# Reading a Nanobody Interface, One Substitution at a Time

Target, a dodecin domain-containing protein from Gammaproteobacteria: MNCIYDPRGERIAMTVSSVSTLTASSPESWQDALVRGVARARKTLRGIHRVEVIAERALVERGEIKNYEVELKIIFSLDD

Starting binder, a nanobody: QVQLQESGGGLVQPGGSLTLSCAASGYTFSEYNTGWFRQAPGKENEGVAAIDESGDSITYADSVKGRFTISRDNAKDTVYLRMNSLKPEDTAIYYCASWKVDIDEGDITYYWGQGTQVTVSS

Predicted starting complex, target first:
Amino acid sequence: MNCIYDPRGERIAMTVSSVSTLTASSPESWQDALVRGVARARKTLRGIHRVEVIAERALVERGEIKNYEVELKIIFSLDD
Amino acid sequence: QVQLQESGGGLVQPGGSLTLSCAASGYTFSEYNTGWFRQAPGKENEGVAAIDESGDSITYADSVKGRFTISRDNAKDTVYLRMNSLKPEDTAIYYCASWKVDIDEGDITYYWGQGTQVTVSS
Repeated sequence: MNCIYDPRGERIAMTVSSVSTLTASSPESWQDALVRGVARARKTLRGIHRVEVIAERALVERGEIKNYEVELKIIFSLDD
Repeated sequence: QVQLQESGGGLVQPGGSLTLSCAASGYTFSEYNTGWFRQAPGKENEGVAAIDESGDSITYADSVKGRFTISRDNAKDTVYLRMNSLKPEDTAIYYCASWKVDIDEGDITYYWGQGTQVTVSS
């Protein structure tokens, strides 16, 4: 459970969402990159309820796509 | 030295308006989520509104939707809460807070302000 403590050391009831941005990649596809990104976020964040794809990028070398990259906003509740 | 300083609180009649400000210093404000939290006597601290680092993602508690507006000005390192149609149940100490989450480490860095009193008296 991700949480913030108020100045008195009490946990707060988080009725709003927090946002964290990450970049994830895959040699296979943007969809796989997204899945990998969410899996990575799930290791440390609880309460994920929305993911927004900000950008999809591809690394191209010698005319071939070598890597698919996504930039994600992970939206989650701090006290879940 | 990190500092968050709220201002703009006070006494107001039901139906009135106030705008709270929170001035940040001592850290890179533009890299943090920032939000407003409130605590009424005998109640838990609760989130009121939050805004992400760019200002593009905003959330509100259900109890304030349509009445309160959060905004930020990263050039001035300041976050605002415009409060309209105030009700007695909005009476609380209002705190601003900033937080940044490291997804890979799972760490949360956060800072709290000192609080400003808002009283809505009937």

Every structure and every verdict below is computed; nothing here has been measured at the bench.

The site on the target combines a strand running from Ser17 to Leu22, neighboring strand residues Ile75 and Phe76, and a helix carrying Arg40, Ala41, Lys43 and Thr44. It is a mixed surface: greasy patches, exposed backbone and several positive charges. In the starting model, the binder's CDR2 and CDR3 loops cover most of it, while framework residues reach toward the target's N-terminal segment.

## 1. Aspartate 52 to tyrosine, serine 57 to threonine, valine 101 to methionine

What happens when two CDR2 residues and one CDR3 residue all grow or change character together? The trio is strongly disfavored by the calculation, and the baseline stays as it is. Before the change, the binder's Asp52 rests on target Val19 and forms a salt bridge with Lys73, Ser57 sits just within reach of both, and Val101 lies against Phe76 while its backbone hydrogen-bonds to Ser20. The new version gives no pose reliable enough to read. Tyrosine cannot keep the salt bridge, which may contribute, but the three substitutions cannot be separated.

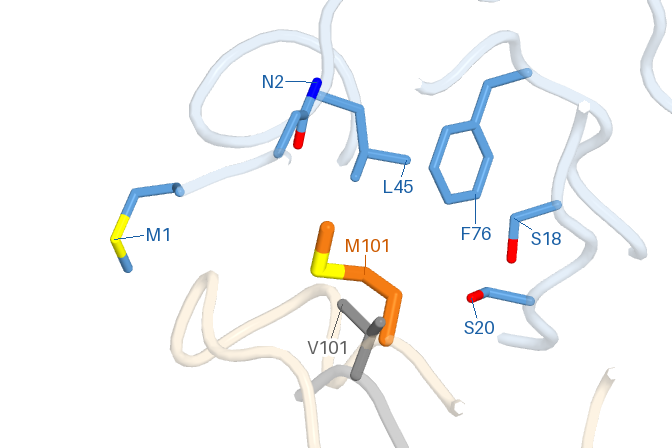
Valine 101 to methionine, old side chain gray and new one orange, with target residues including Ser20, Leu45 and Phe76 in blue. These views use one predicted model apiece and draw its polar contacts as dashes; the discussion ignores those that don't recur across predictions.

## 2. Serine 57 to phenylalanine

Ser57, in CDR2, makes only slight contact with the target's Val19 and Lys73. What would a large aromatic ring do there? Computed binding goes up, and phenylalanine 57 joins the baseline. The ring now lies against Val19 and Ile75, and neighboring Asp56 of the binder gains a salt bridge with Lys73. A likely reason is that a greasy ring suits these two greasy side chains better than a small polar serine.

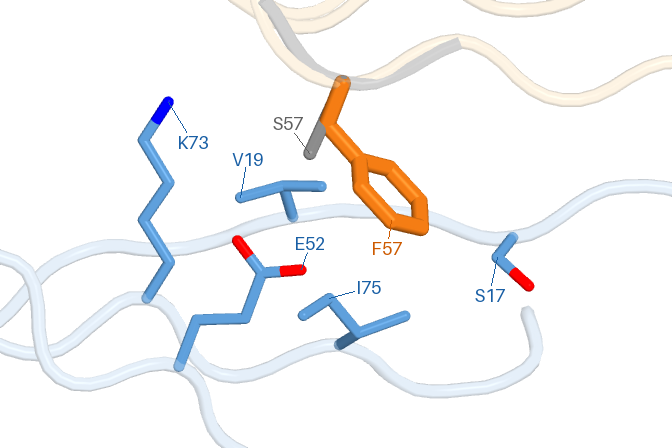
Serine 57 to phenylalanine, with target residues Val19, Lys73 and Ile75 among those drawn.

## 3. Asparagine 33 to serine, phenylalanine 57 to serine, aspartate 104 to glutamate

Can the interface accept a shorter CDR1 side chain, the original serine back at 57, and an acid one carbon longer in CDR3? Computed binding goes down sharply, so the baseline is unchanged. It had Asn33 hydrogen-bonding to the backbone of target Val19, Phe57 covering Val19 and Ile75, and Asp104 in a salt bridge with Arg40. No trustworthy pose emerges for the variant. Losing the aromatic surface at 57 probably hurts, though the shares of the other two remain unknown.

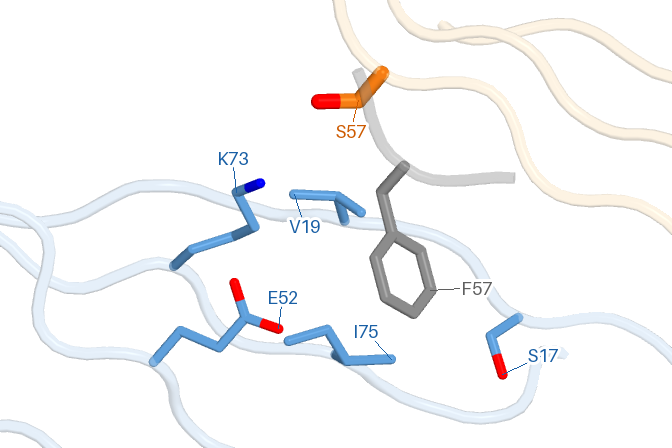
Phenylalanine 57 to serine, with target residues Val19, Lys73 and Ile75 among those drawn.

## 4. Aspartate 52 to asparagine, tryptophan 99 to glutamate, tyrosine 110 to serine

What if CDR2 loses a charge while CDR3 gives up two aromatic rings? The combination is disfavored, and the baseline holds. Asn52 still touches Val19 but no longer has the salt bridge with Lys73. Trp99 had covered target Ile4, Ser18 and Leu78 and hydrogen-bonded to Ser18; Glu99 meets only Met1. Tyr110 had rested on Ile4, and Ser110 has no lasting contact. Elsewhere, Val101 loses Phe76, while Asn33 gains a hydrogen bond to Ser18. The lost aromatic surface is a plausible cause, but no single substitution can be blamed.

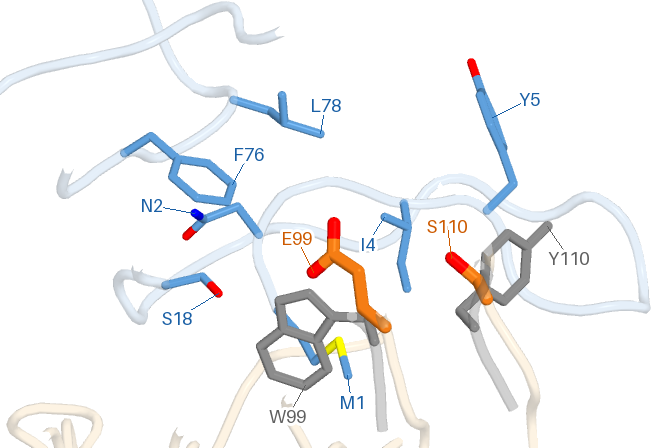
Tryptophan 99 to glutamate and tyrosine 110 to serine, with target residues including Met1, Ile4, Ser18 and Leu78.

## 5. Threonine 59 to serine, glycine 106 to arginine, aspartate 107 to arginine

How does the model respond to a slightly smaller CDR2 residue paired with two new positive charges in CDR3, close to a target helix that is already positive? The set is favored by the calculation, and all three substitutions enter the baseline. Ser59 keeps threonine's side-chain hydrogen bond to the backbone of Ser17 and also rests against that residue. Arg106 lies along Lys43 despite the matching charge, whereas Arg107 only comes near Thr44. The whole pose shifts: Phe57 now also covers Ser17 and Ser18, and Val101 reaches Leu45, while Asn33 loses its hydrogen bond to Val19. Which substitution matters most is still open.

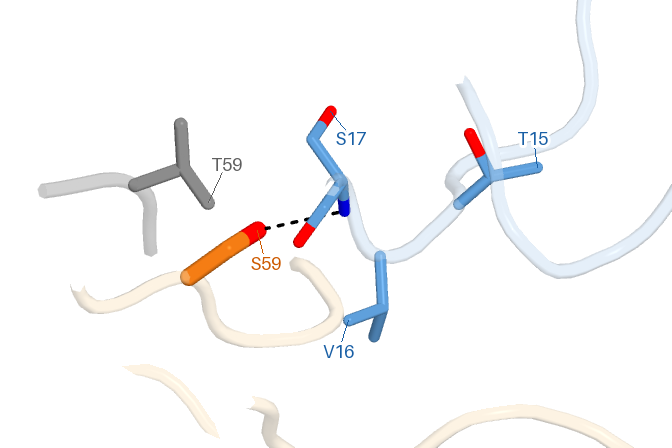
Threonine 59 to serine, with target residues Thr15, Val16 and Ser17.

## 6. Aspartate 104 to lysine

Asp104, in CDR3, holds a salt bridge with the target's Arg40. What follows from reversing its charge? Computed binding goes down, and aspartate stays in the baseline. Lys104 finds no steady partner on the target. The simplest inference is that a favorable pairing of opposite charges has been replaced by two positive charges that repel.

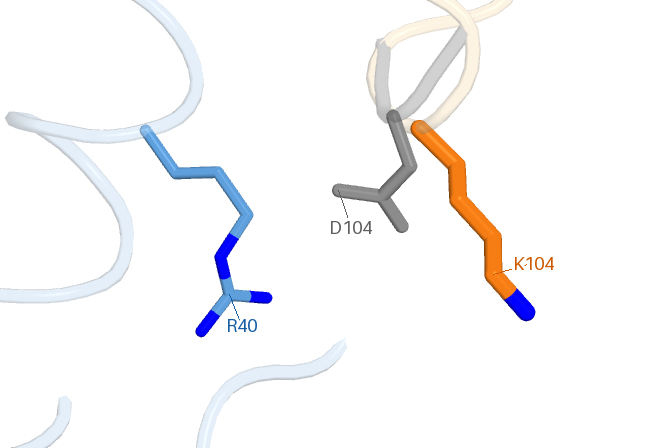
Aspartate 104 to lysine, with target residue Arg40.

## 7. Serine 59 to leucine

Would a greasy side chain do well at CDR2 position 59, where serine hydrogen-bonds to the backbone of Ser17? The calculation disfavors it heavily, and serine remains. No dependable pose comes back, so there are no new contacts to compare. Leucine is bulkier and has no polar group with which to replace the hydrogen bond, which probably counts against it.

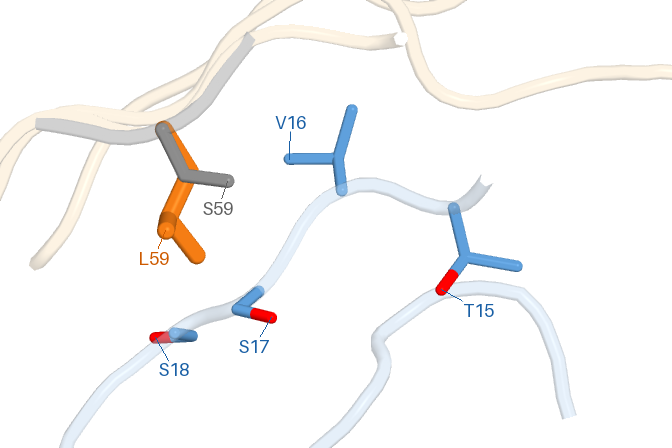
Serine 59 to leucine, the variant laid onto the earlier pose, with target residues Thr15 to Ser18.

## 8. Arginine 106 to lysine

Both residues are long and positive, so does it matter which one sits beside target Lys43 in CDR3? It does here: lysine is disfavored, and the baseline keeps arginine. Lys106 still lies against Lys43, and the shifted pose even gains a hydrogen bond from the backbone of the binder's Gly47 to Thr15. These contacts do not explain the drop.

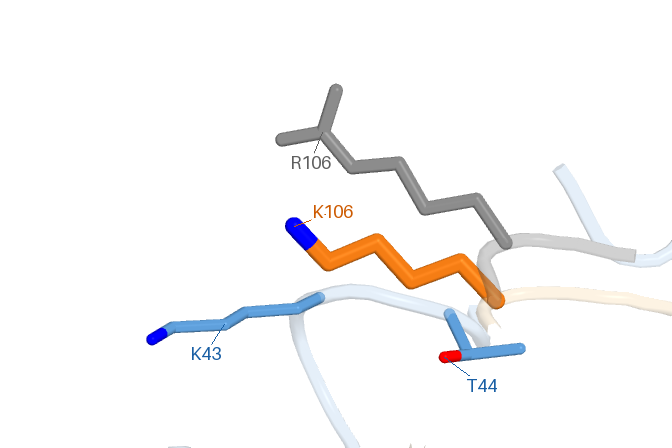
Arginine 106 to lysine, the old binder laid onto the new pose, with target residues Lys43 and Thr44.

## 9. Serine 59 to arginine

What does a long, positive side chain do at position 59? Computed binding falls steeply, leaving the baseline alone. Arg59 merely grazes Val16 and Ser17, and the hydrogen bond to the Ser17 backbone is gone. As the pose shifts, Phe57 lets go of Ser17 and Ile108 of Leu45. New framework contacts appear, including hydrogen bonds from Gln39 to Glu10 and from Asn45 to Asp6, without rescuing the prediction. Arginine's size may be poorly suited to this spot.

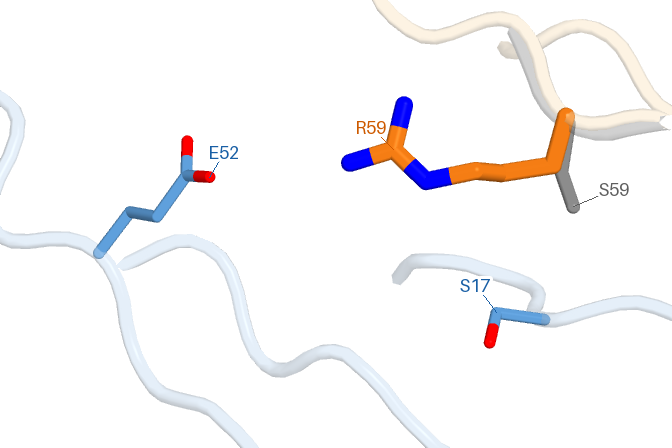
Serine 59 to arginine, the old binder laid onto the new pose, with target residues Ser17 and Glu52.

## 10. Serine 59 to glutamate

And if the charge at 59 is negative instead? The result is again much worse than the baseline, which keeps its serine. Glu59 still touches Ser17 but loses the hydrogen bond to its backbone, and Ile108 loses Leu45. Asn33 regains its hydrogen bond to the backbone of Val19, yet that is not enough. With both charges now disfavored, a small, uncharged residue looks like the better match.

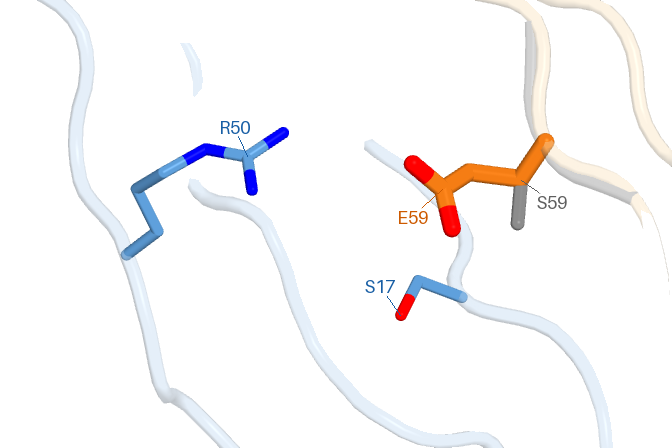
Serine 59 to glutamate, the old binder laid onto the new pose, with target residues Ser17 and Arg50.

## 11. Phenylalanine 57, isoleucine 108 and tyrosine 110 to proline

Can three rigid prolines stand in for greasy residues, one in CDR2 and two in CDR3? The calculation strongly disfavors the set, and none is kept. In the baseline, Phe57 covers Ser17, Ser18, Val19 and Ile75, Ile108 touches Leu45, and Tyr110 just approaches Leu78. The variant has no reliable pose. Loss of the broad ring at 57 is a reasonable suspect, but this test cannot isolate it.

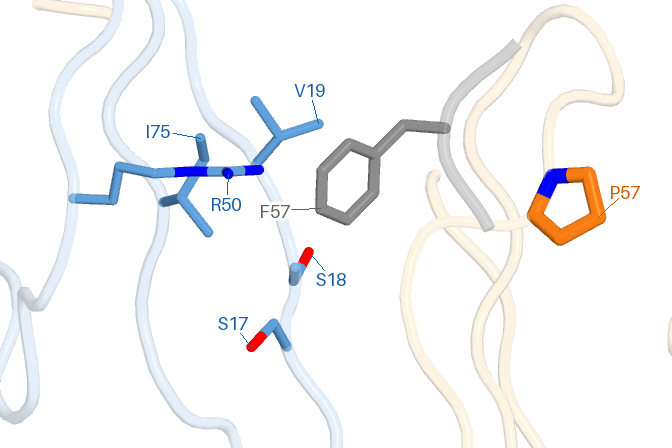
Phenylalanine 57 to proline, the variant laid onto the earlier pose, with target residues including Ser17, Val19 and Ile75.

## 12. Isoleucine 103 to aspartate

Ile103, in CDR3, nestles against target Leu22, Arg40 and Ala41, and its backbone hydrogen-bonds to Thr44. What if its side chain becomes an acid? Predicted binding collapses, and isoleucine stays. No confident placement is found for the variant. An acid would gladly meet Arg40, but burying a charge beside Leu22 and Ala41 is probably costly.

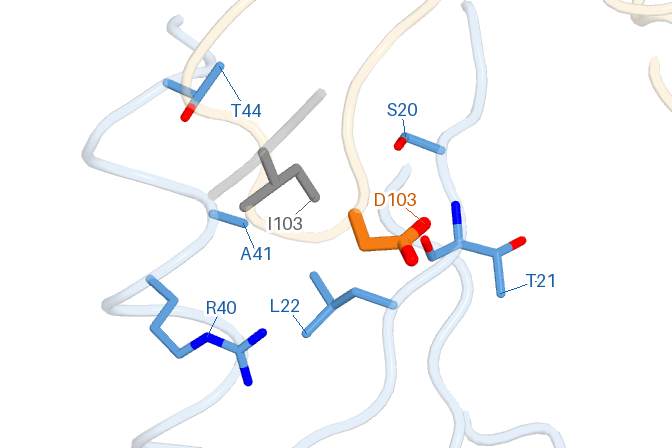
Isoleucine 103 to aspartate, the variant laid onto the earlier pose, with target residues including Leu22, Arg40, Ala41 and Thr44.

## 13. Arginine 106 to glycine

Does the baseline need a side chain at 106 at all? Restoring the original glycine is disfavored, so arginine stays. Gly106 comes only marginally close to Thr44, and the contact with Lys43 disappears. The pose shifts, Ile108 loses Leu45, and framework residues Phe37 and Asn45 settle on Ile12. Arginine's reach probably helps, since glycine has no side chain to lay across the helix.

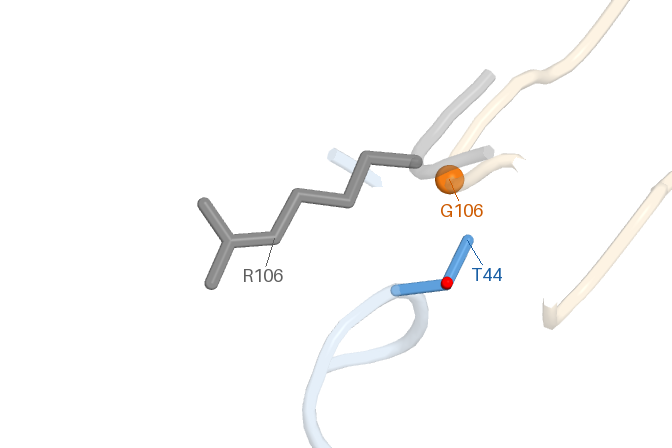
Arginine 106 to glycine, the old binder laid onto the new pose, with target residue Thr44.

## 14. Serine 59 to threonine

Threonine was the starting residue here, and it differs from serine by one methyl group. Is that enough to matter? Computed binding goes down, though less severely than with leucine, arginine or glutamate, and serine is retained. Thr59 keeps the hydrogen bond to the Ser17 backbone and adds contact with Val16. However, the pose shifts: Phe57 loses Ser17 and Ser18, and Val101 loses Leu45. The extra bulk may cost more elsewhere than it gains locally.

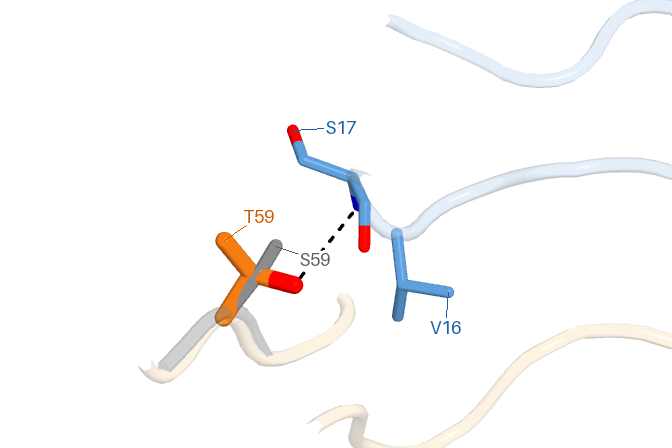
Serine 59 to threonine, the old binder laid onto the new pose, with target residues Val16 and Ser17.

## 15. Phenylalanine 57 to proline

What does proline do at 57 on its own? It is strongly disfavored, and phenylalanine stays in the baseline. Pro57 has no steady contact with the target, so the coverage of Ser17, Ser18, Val19 and Ile75 vanishes. Val101 and Ile108 also lose Leu45. Asn33 moves in on Ser18 and Val19 without making up the difference. Proline's small ring is likely a poor substitute for a broad aromatic one.

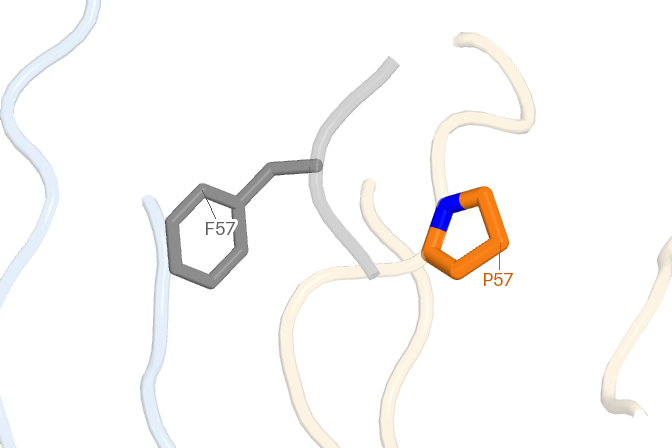
Phenylalanine 57 to proline, the old binder laid onto the new pose, with no target residue close enough to draw.

## 16. Aspartate 102 to glutamine

Asp102, in CDR3, sits at the edge of the interface, just near Thr44. Does trading its charge for a neutral amide change anything? Computed binding goes up, and glutamine 102 joins the baseline. Yet Gln102 has the same marginal contact with Thr44 as before, so the contacts offer no explanation for the gain.

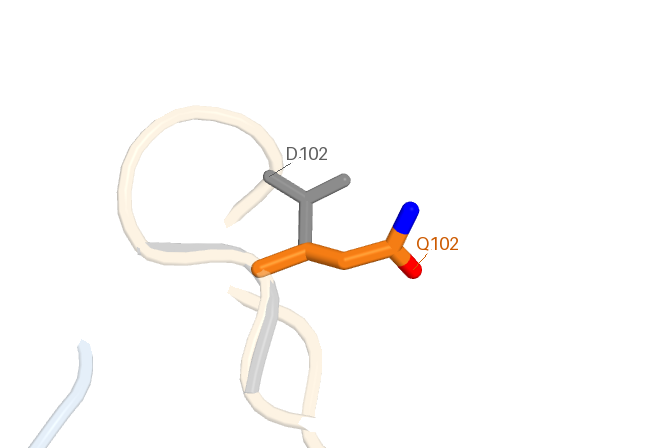
Aspartate 102 to glutamine, with no target residue close enough to draw.

## The design that results

The best design overall is the one from this last step. It carries phenylalanine 57, serine 59, glutamine 102, arginine 106 and arginine 107, and is predicted to bind far better than the start, with moderate confidence in its interface.

Final binder: QVQLQESGGGLVQPGGSLTLSCAASGYTFSEYNTGWFRQAPGKENEGVAAIDESGDFISYADSVKGRFTISRDNAKDTVYLRMNSLKPEDTAIYYCASWKVQIDERRITYYWGQGTQVTVSS

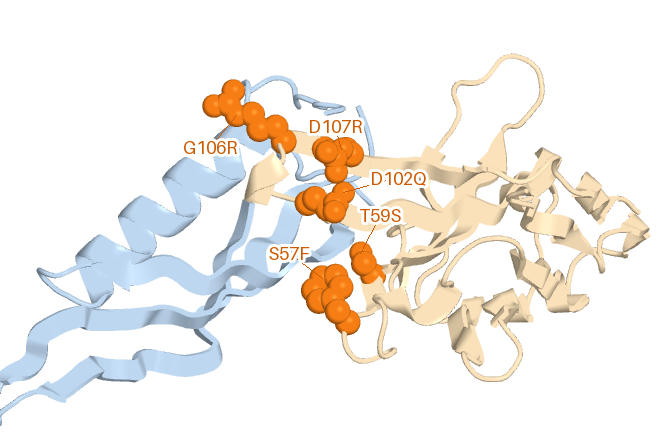
The whole final complex, target pale blue and binder pale orange, with side chains that differ from the start as orange spheres.

## What this target wants from a binder

The predictions favor a broad aromatic at 57, lying over Ser17, Ser18, Val19 and Ile75; serine and proline both fare worse. Position 59 calls for a small hydroxyl residue that bonds to the Ser17 backbone: serine is best, threonine second, and greasy or charged side chains should be avoided. At 103, keep a greasy residue against Leu22 and Ala41, not an acid.

Position 104 favors aspartate facing Arg40, and lysine is to be avoided; glutamate was tried only in company, so it remains unsettled. Arginine is preferred at 106 over lysine or glycine, even beside Lys43. Glutamine is favored at 102 for reasons the contacts don't show, and arginine 107 was never tested alone. Trp99 and Val101 touch the strand residues in the final model, and the substitutions tried there lost, but always alongside others, so keeping them is sensible rather than proven.